The surface covered by this antibody Fv lay on a DUF4325 domain-containing protein from Clostridium. It was built from helices and adjoining loops, where charged and polar side chains mingled with alanine, glycine and leucine.

The target sequence was: MKIINLGKCKKSESKVLSGRDVGIKWRKNFELNKIDNLDDEIEIIVPDDLYSINISFFLGLFGDSVRALGAEGFKNKYKFKCDDFLKKNIDKYIDKALRTSDILKG

The starting heavy and light variable domains were: VH: DVHLQESGPGLVKPSQSLSLTCYVTGYSISRGGRYTWIRQFPGNKLEWMGYIYPAGSTGYNPSLKNRISITRDTSKNQFFLKLNSVTAEDTASYYCAARVYLGNSYPDYWGQGTTLTVSS VL: QIVLTQSPAIMSASPGEKVTLTCSASSTIDSKGLYWYQQKPGSSPKLWIYSTSKLASGVPARFSGSGSGTSYSLTISSLEAEDGASYFCHQVYGDVFTFGGGTKLEIK

Modelled complex:
């Protein structure tokens, strides 16, 4: 099981992860496009001193994974270790990512 | 029951374009998954051609990059291959495949394949 | 792109023998992206082993997979007549997915 710690993404005293462009930057650094092709589970650690993950940051980092894997596949692959409040928000963000992709035509 | 079926012309003249359709039943493409085209040459060598995710992002074999296009139509539950400027070297059996999520398993489904001949 | 080399191209063995098929990668790959496919004549390939060592649904327990880095193998502990097929390794780790050239396993 691969482990990714979101503590790497925060500024030193910030308690919030925010910014779509920051999320996109860290998606590249973590190589999530490659990880999404692999069959392993990924543990996502949210450090205790981080109390909020902004929707823009989530969509920048994980939005493409949600759209590639679907809600079911994303939840099966990405295991978030965080409090229930953050888990509830993550579930809402997953739904949001899928709604913005409903009408992608080839 | 997830099922994939290829459909295409069987015979194509050199320099023309190959167009194939993969019909997917038993699973909605919009749920997720990776949808892939693979071909197998007369000597049994397999070649990965490319994939598409439901949101439209693609990955292509660089040897085909200038000639290949993979698209999908989630409302019809189909995905497509277009290969331009074909030659005799493109004669092969063409498969569509999907890797999808069913419960806590991640099975892999292949169509039966369709043979395409590029006649001189 | 990552080249997968399978040798020999053709292998013969008798029922009851232990058979090992090999797959060599041109550079290190993540073992969770290494697959094996079985193909019988007239049929499409079937996923046989995924993530190097995990058996796909319905695959007999006599099959196993192992490996890491650049060296991978598929082993049949006691060959059965029905195991005659072509076996291909496949990797989904690199930017470009690739197949090995295959090994045709013939039953004597």

Residues were numbered sequentially along each chain, not by an antibody scheme. All structures and outcomes here came from computer prediction, and none was measured in the laboratory. At the outset, the heavy chain met the target around R67, A68, E72 and G73 and reached across to N37 and D39, while the light chain lay against target N37, L38 and D40. Each step made its swaps in the parent, the best design up to that point, and was compared with it.

The first step was heavy A55L/light V92P. Heavy A55, in CDR-H2, rested against target R67, and light V92, in CDR-L3, grazed target N37 and L38. The modelled interface deteriorated sharply, and the parent was kept. The variant could not be placed reliably on the target. Leucine may have crowded a tight site, or proline may have distorted the light-chain loop, but the pair could not separate these causes.

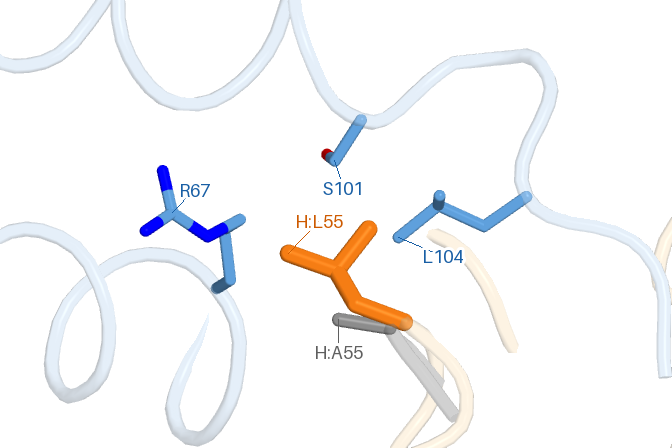
Heavy A55L is shown near target R67, S101 and L104, with the variant laid onto the parent's pose, the old side chain gray, the new one orange and target residues blue. Dashes in these pictures mark polar contacts in a single prediction; the description keeps to bonds found in a majority of the models.

Next came light Y50W/F97M. Framework residue Y50 brushed target D39, while F97 of CDR-L3 leaned on target N37. The variant scored level with the parent and was not adopted. Tryptophan lay more fully against D39, whereas methionine hardly reached N37, so a small gain and a small loss may have cancelled.

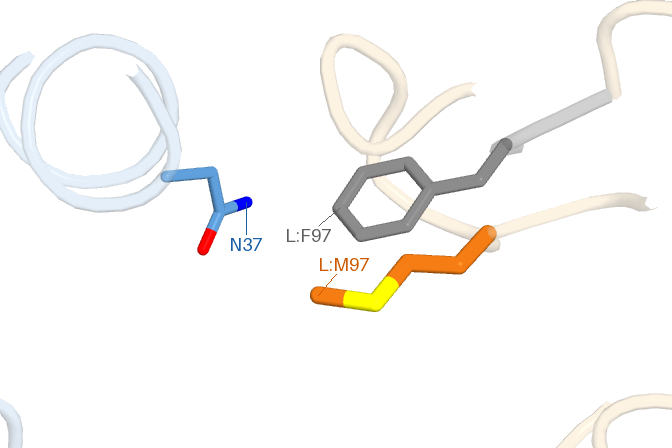
Light F97M is shown beside target N37.

Light D30V replaced a CDR-L1 aspartate that sat against target L38. The result was a poorer predicted binder, and the swap was dropped. No dependable pose emerged to explain it. Although valine might seem a natural partner for leucine, the aspartate's charge or its influence on loop shape may have mattered more.

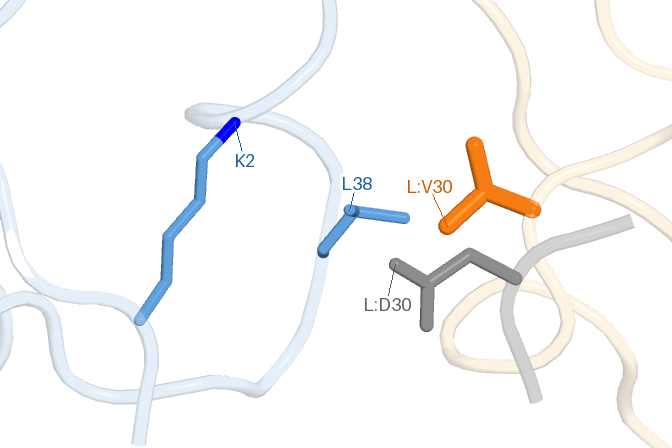
Light D30V is shown with target K2 and L38.

Heavy G33P/Y53N altered two residues that met target A68. G33, in CDR-H1, formed a backbone-to-backbone hydrogen bond with it, while Y53, in CDR-H2, lay against it and hydrogen-bonded to target N37. The pair scored below the parent and was set aside. The pose moved, proline made no lasting contact, and asparagine kept only the contact with A68. Proline lacks a backbone NH and asparagine has less reach than tyrosine, so either could have contributed.

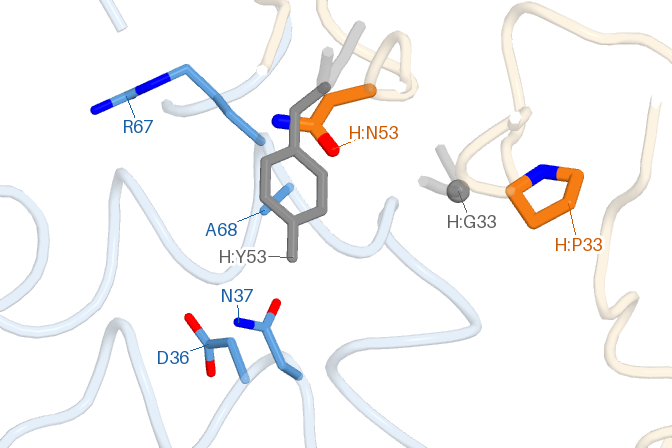
Heavy G33P/Y53N is shown with target D36, N37, R67 and A68.

In heavy R31K/light V92L, the CDR-H1 arginine had formed a salt bridge with target E72, and the valine had skimmed target N37 and L38. Predicted binding was essentially unchanged, and the parent stayed. Lysine gave up the bridge and only brushed target G70 and A71, while the leucine's backbone hydrogen-bonded to N37. Elsewhere heavy Y53 lost its bond to N37, but heavy Y106 met target L69 and light K32 paired with target D40. These changes plausibly offset one another.

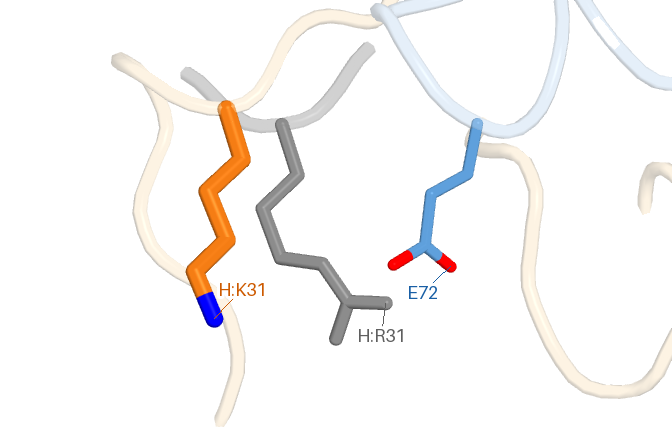
Heavy R31K is shown with target E72.

The following step was heavy S57R/light G33A. The CDR-H2 serine had no consistent partner on the target, and the CDR-L1 glycine lay just within reach of target L38. The modelled interface improved, and this design became the parent. Arginine stretched along target N33, hydrogen-bonded to it and formed a salt bridge with target D36, despite the nearby positive charge of target R27. Alanine still only grazed L38. Heavy R34 and light G94 gained hydrogen bonds to target N37, and light K54 paired with target D40, while light D30 left L38. The arginine's reach offered the likeliest explanation, though neither swap was tested alone.

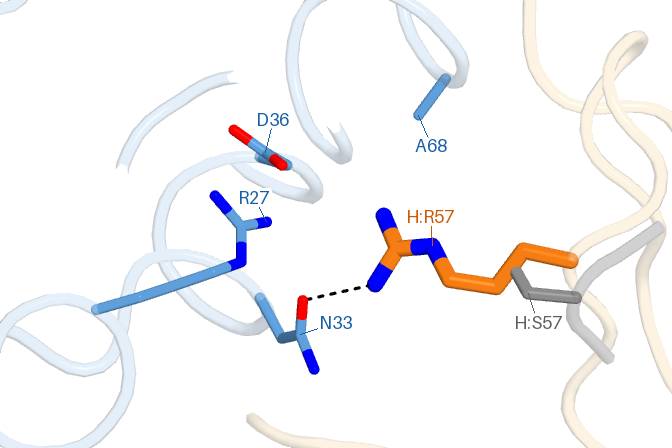
Heavy S57R is shown among target R27, N33, D36 and A68.

Heavy P54A changed a CDR-H2 proline in faint contact with target R67 and A68. This variant was expected to be a stronger binder and was carried forward. Alanine settled against target I103. Farther away, heavy Y106 hydrogen-bonded to the backbone of target G73, light Y50 closed on target D39, and light S51 bonded to target D40. Removing the proline ring may have relaxed the loop and let both chains seat better.

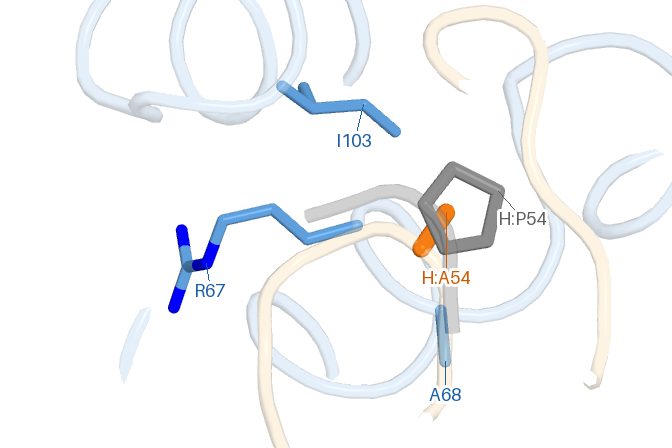
Heavy P54A is shown with target R67, A68 and I103.

Heavy Y53R/light F97Y changed two aromatic neighbours of target N37. Heavy Y53 now hydrogen-bonded to both N37 and the backbone of target D36 while covering target A68, and light F97 rested on N37. A large predicted loss followed, and the parent stood. The variant had no trustworthy pose. Losing the tyrosine's contacts seemed more disruptive than adding a hydroxyl to phenylalanine, but this step alone could not show that.

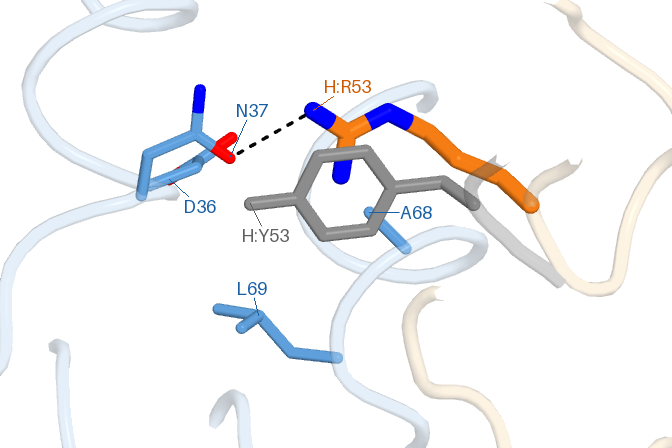
Heavy Y53R is shown with target D36, N37, A68 and L69.

Heavy G33N put a side chain on the glycine whose backbone bonded to target A68. It scored far below the parent and was discarded. Asparagine merely brushed A68 and target L69, and the backbone bond disappeared. Heavy R57 also lost its close fit to target N33, heavy Y106 its bond to target G73, and light Y50 its contact with target D39. Together with the earlier proline variant, this suggested that the close backbone approach depended on glycine's small size or conformational freedom.

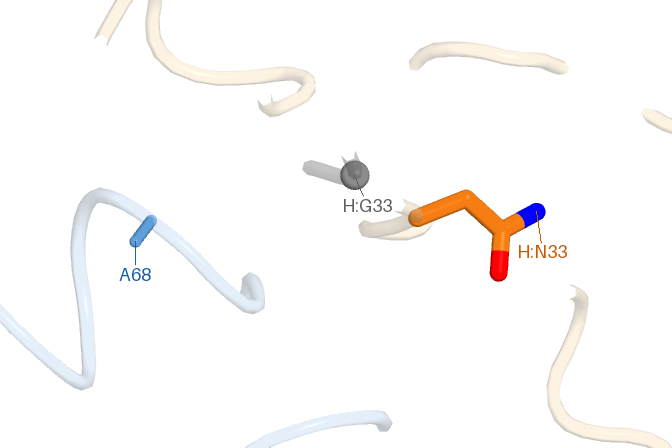
Heavy G33N is shown beside target A68.

Heavy R57Y/light K32S replaced the arginine that engaged target N33 and D36, along with a CDR-L1 lysine lying against target D40. The variant was a much poorer predicted binder and was not kept. The binder shifted, with tyrosine turning to target K105 and serine hydrogen-bonding to D40. Light D30 paired with target K2 but also approached the like-charged D40, and heavy Y53 and light S51 lost hydrogen bonds. Tyrosine could not supply the salt bridge to D36, a plausible cause, although the serine's share remained open.

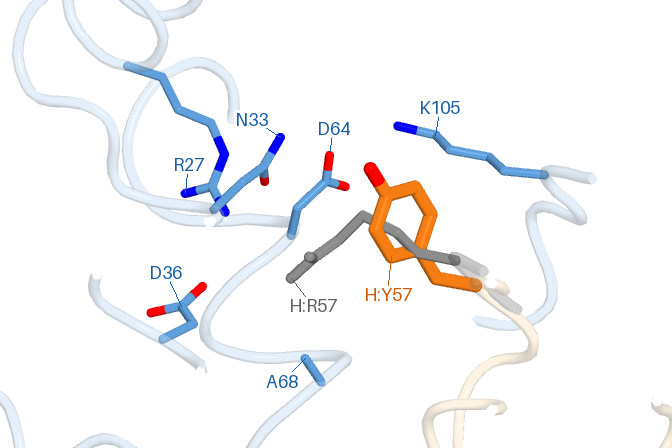
Heavy R57Y is shown with target R27, N33, D36, D64, A68 and K105.

Heavy A55S/light D95E made two conservative swaps. The alanine lay against target R67, and the CDR-L3 aspartate had no regular contact with the target. The pair brought a predicted gain and became the new parent. Serine fitted against target A68 as well as R67, and the longer glutamate just reached target N33 and N37. Each may have filled a little space without crowding, and the credit could not be divided.

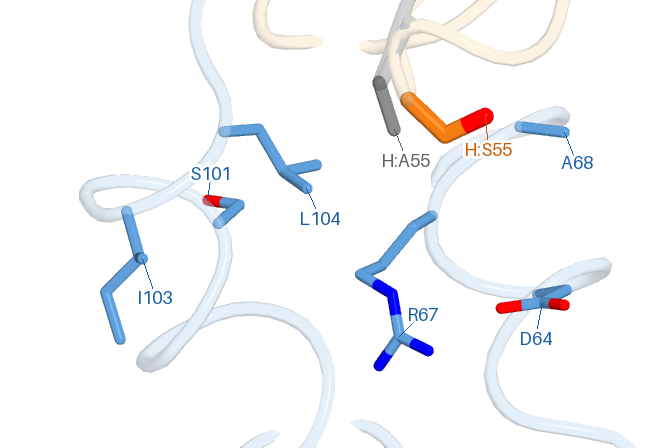
Heavy A55S is shown with target D64, R67, A68, S101, I103 and L104.

Heavy S55K then exchanged that serine, lying against target R67 and A68, for lysine. The modelled interface deteriorated severely, so serine remained. No credible pose was found. Lysine was probably too long for the site, and its positive charge may also have been unwelcome beside R67.

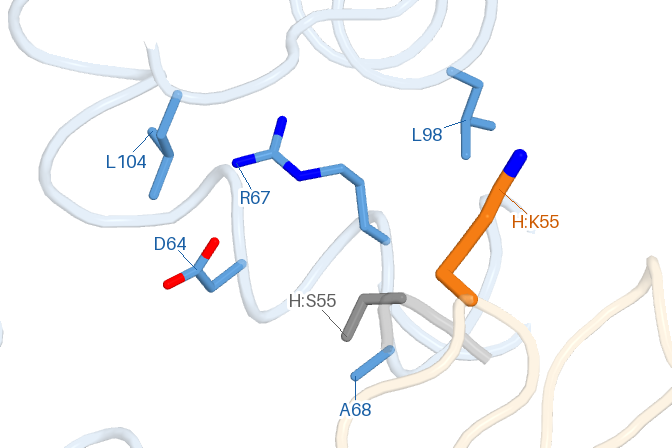
Heavy S55K is shown with target D64, R67, A68, L98 and L104.

Heavy Y53R was next made by itself, replacing the tyrosine that joined target D36, N37 and A68. It was expected to be a far weaker binder and was rejected. Again the binder's position was uncertain, so this swap could do the damage without light F97Y. Arginine can donate hydrogen bonds, but its flexible, charged chain apparently could not replace a rigid ring with a well-placed hydroxyl.

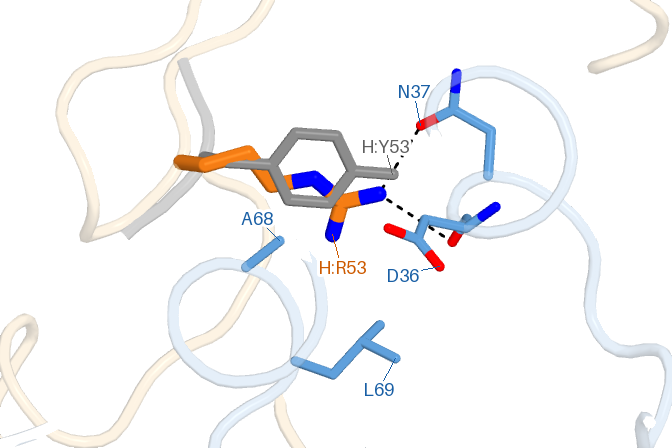
Heavy Y53R is shown on its own with target D36, N37, A68 and L69.

Heavy S55Y introduced a ring where serine met target R67 and A68. The predicted loss was large, and the parent was retained. Tyrosine lay against target R67, L98 and S101, and the backbone of heavy G103 bonded to target E72 and N76. However, heavy R57 loosened from target N33, and heavy Y101 and Y106 lost their hydrogen bonds to target N76 and G73, respectively. Since leucine, lysine and tyrosine had all appeared in poorer designs, bulk was the likely common problem at this position.

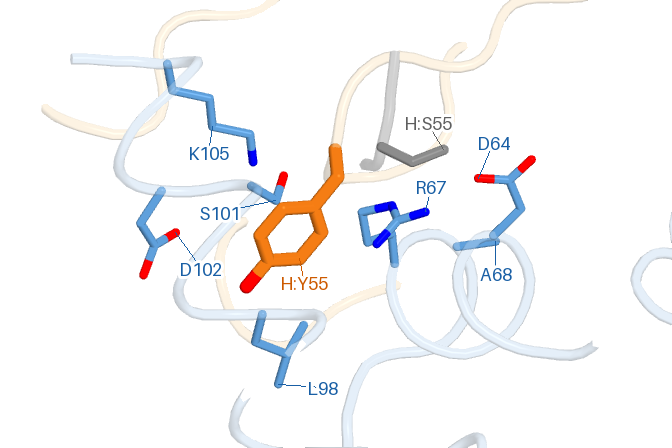
Heavy S55Y is shown with target D64, R67, A68, L98, S101, D102 and K105.

Heavy R57Y/P107F changed the arginine bound to target N33 and D36 and a CDR-H3 proline with no stable target contact. This design scored well below the parent, by a wide margin, and went no further. Neither new ring found a lasting partner. Heavy S55 slipped from target A68, and the bonds from heavy Y106 to target G73 and light S51 to target D40 vanished. Both R57Y variants thus pointed to the arginine's importance, though each carried a second swap.

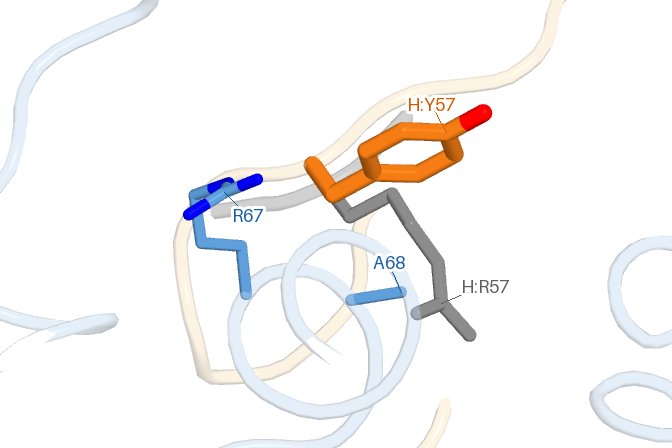
Heavy R57Y is shown near target R67 and A68, with the old binder laid onto the new pose.

Heavy Y53S shortened the residue that bonded to target D36 and N37 and covered target A68. The variant was a much weaker predicted binder, and tyrosine stayed. Its pose could not be established. Serine kept a hydroxyl but lacked the ring to carry it outward. As with asparagine and arginine, hydrogen-bonding ability without the tyrosine's shape seemed insufficient.

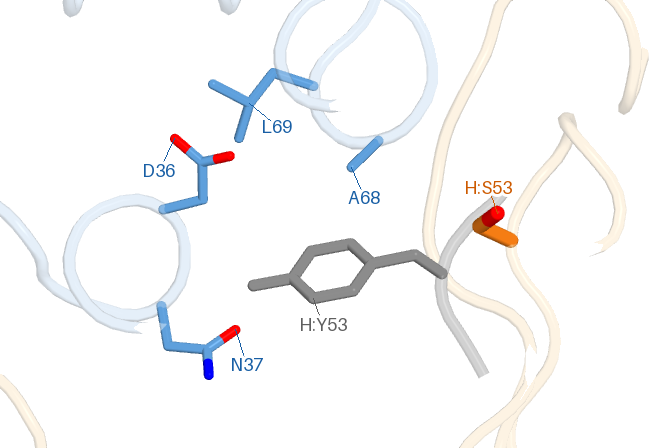
Heavy Y53S is shown with target D36, N37, A68 and L69.

Light K32S, made alone, replaced the lysine lying against target D40. The modelled interface held about steady, and the parent was left as it was. Serine hydrogen-bonded to D40, while light S51 and K54 lost their links to it, apparently an even exchange. This strengthened the inference that heavy R57Y had caused the loss when the two swaps were combined.

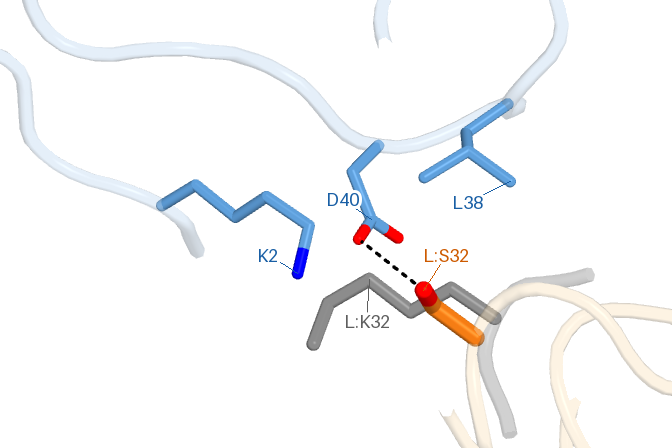
Light K32S is shown with target K2, L38 and D40.

The best design overall carried heavy P54A/A55S/S57R and light G33A/D95E. It was a far better predicted binder than the start, and its interface was modelled with confidence.

Its sequences were: VH: DVHLQESGPGLVKPSQSLSLTCYVTGYSISRGGRYTWIRQFPGNKLEWMGYIYASGRTGYNPSLKNRISITRDTSKNQFFLKLNSVTAEDTASYYCAARVYLGNSYPDYWGQGTTLTVSS VL: QIVLTQSPAIMSASPGEKVTLTCSASSTIDSKALYWYQQKPGSSPKLWIYSTSKLASGVPARFSGSGSGTSYSLTISSLEAEDGASYFCHQVYGEVFTFGGGTKLEIK

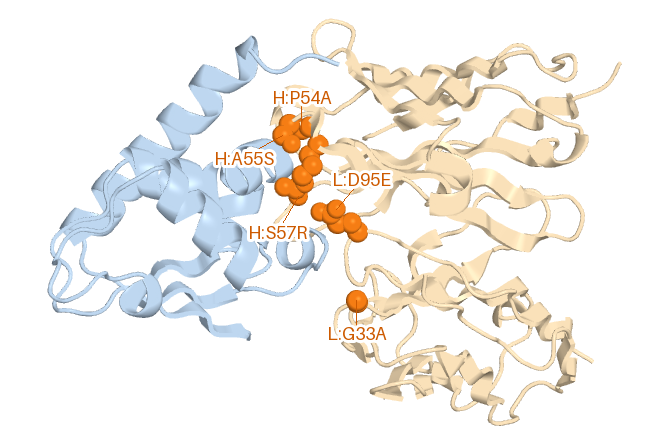
The whole final complex is shown with the target pale blue, the binder pale orange and the side chains that differ from the start as orange spheres.

The predictions favored a close fit to the target around D36, N37 and A68. Tyrosine at heavy 53 linked these residues, and glycine at heavy 33 allowed a backbone bond to A68. Beside target R67, small side chains suited CDR-H2, with alanine preferred to proline at heavy 54 and serine or alanine at heavy 55. At heavy 57, the long, positive arginine appeared well matched to target N33 and D36.

Around this centre, heavy R31 and R99 paired with target E72 and D39, heavy Y101 and Y106 bonded to target N76 and G73, and heavy R72 held target K105 and G106. Most of these were never swapped, so their individual worth remained unknown. The light chain offered polar partners to target D40 and seemed more forgiving, accepting serine at light 32, though not valine at light 30. Above all, the predictions favored keeping heavy G33, Y53 and R57 and avoiding bulk at heavy 55, where new local contacts did not make up for those lost elsewhere.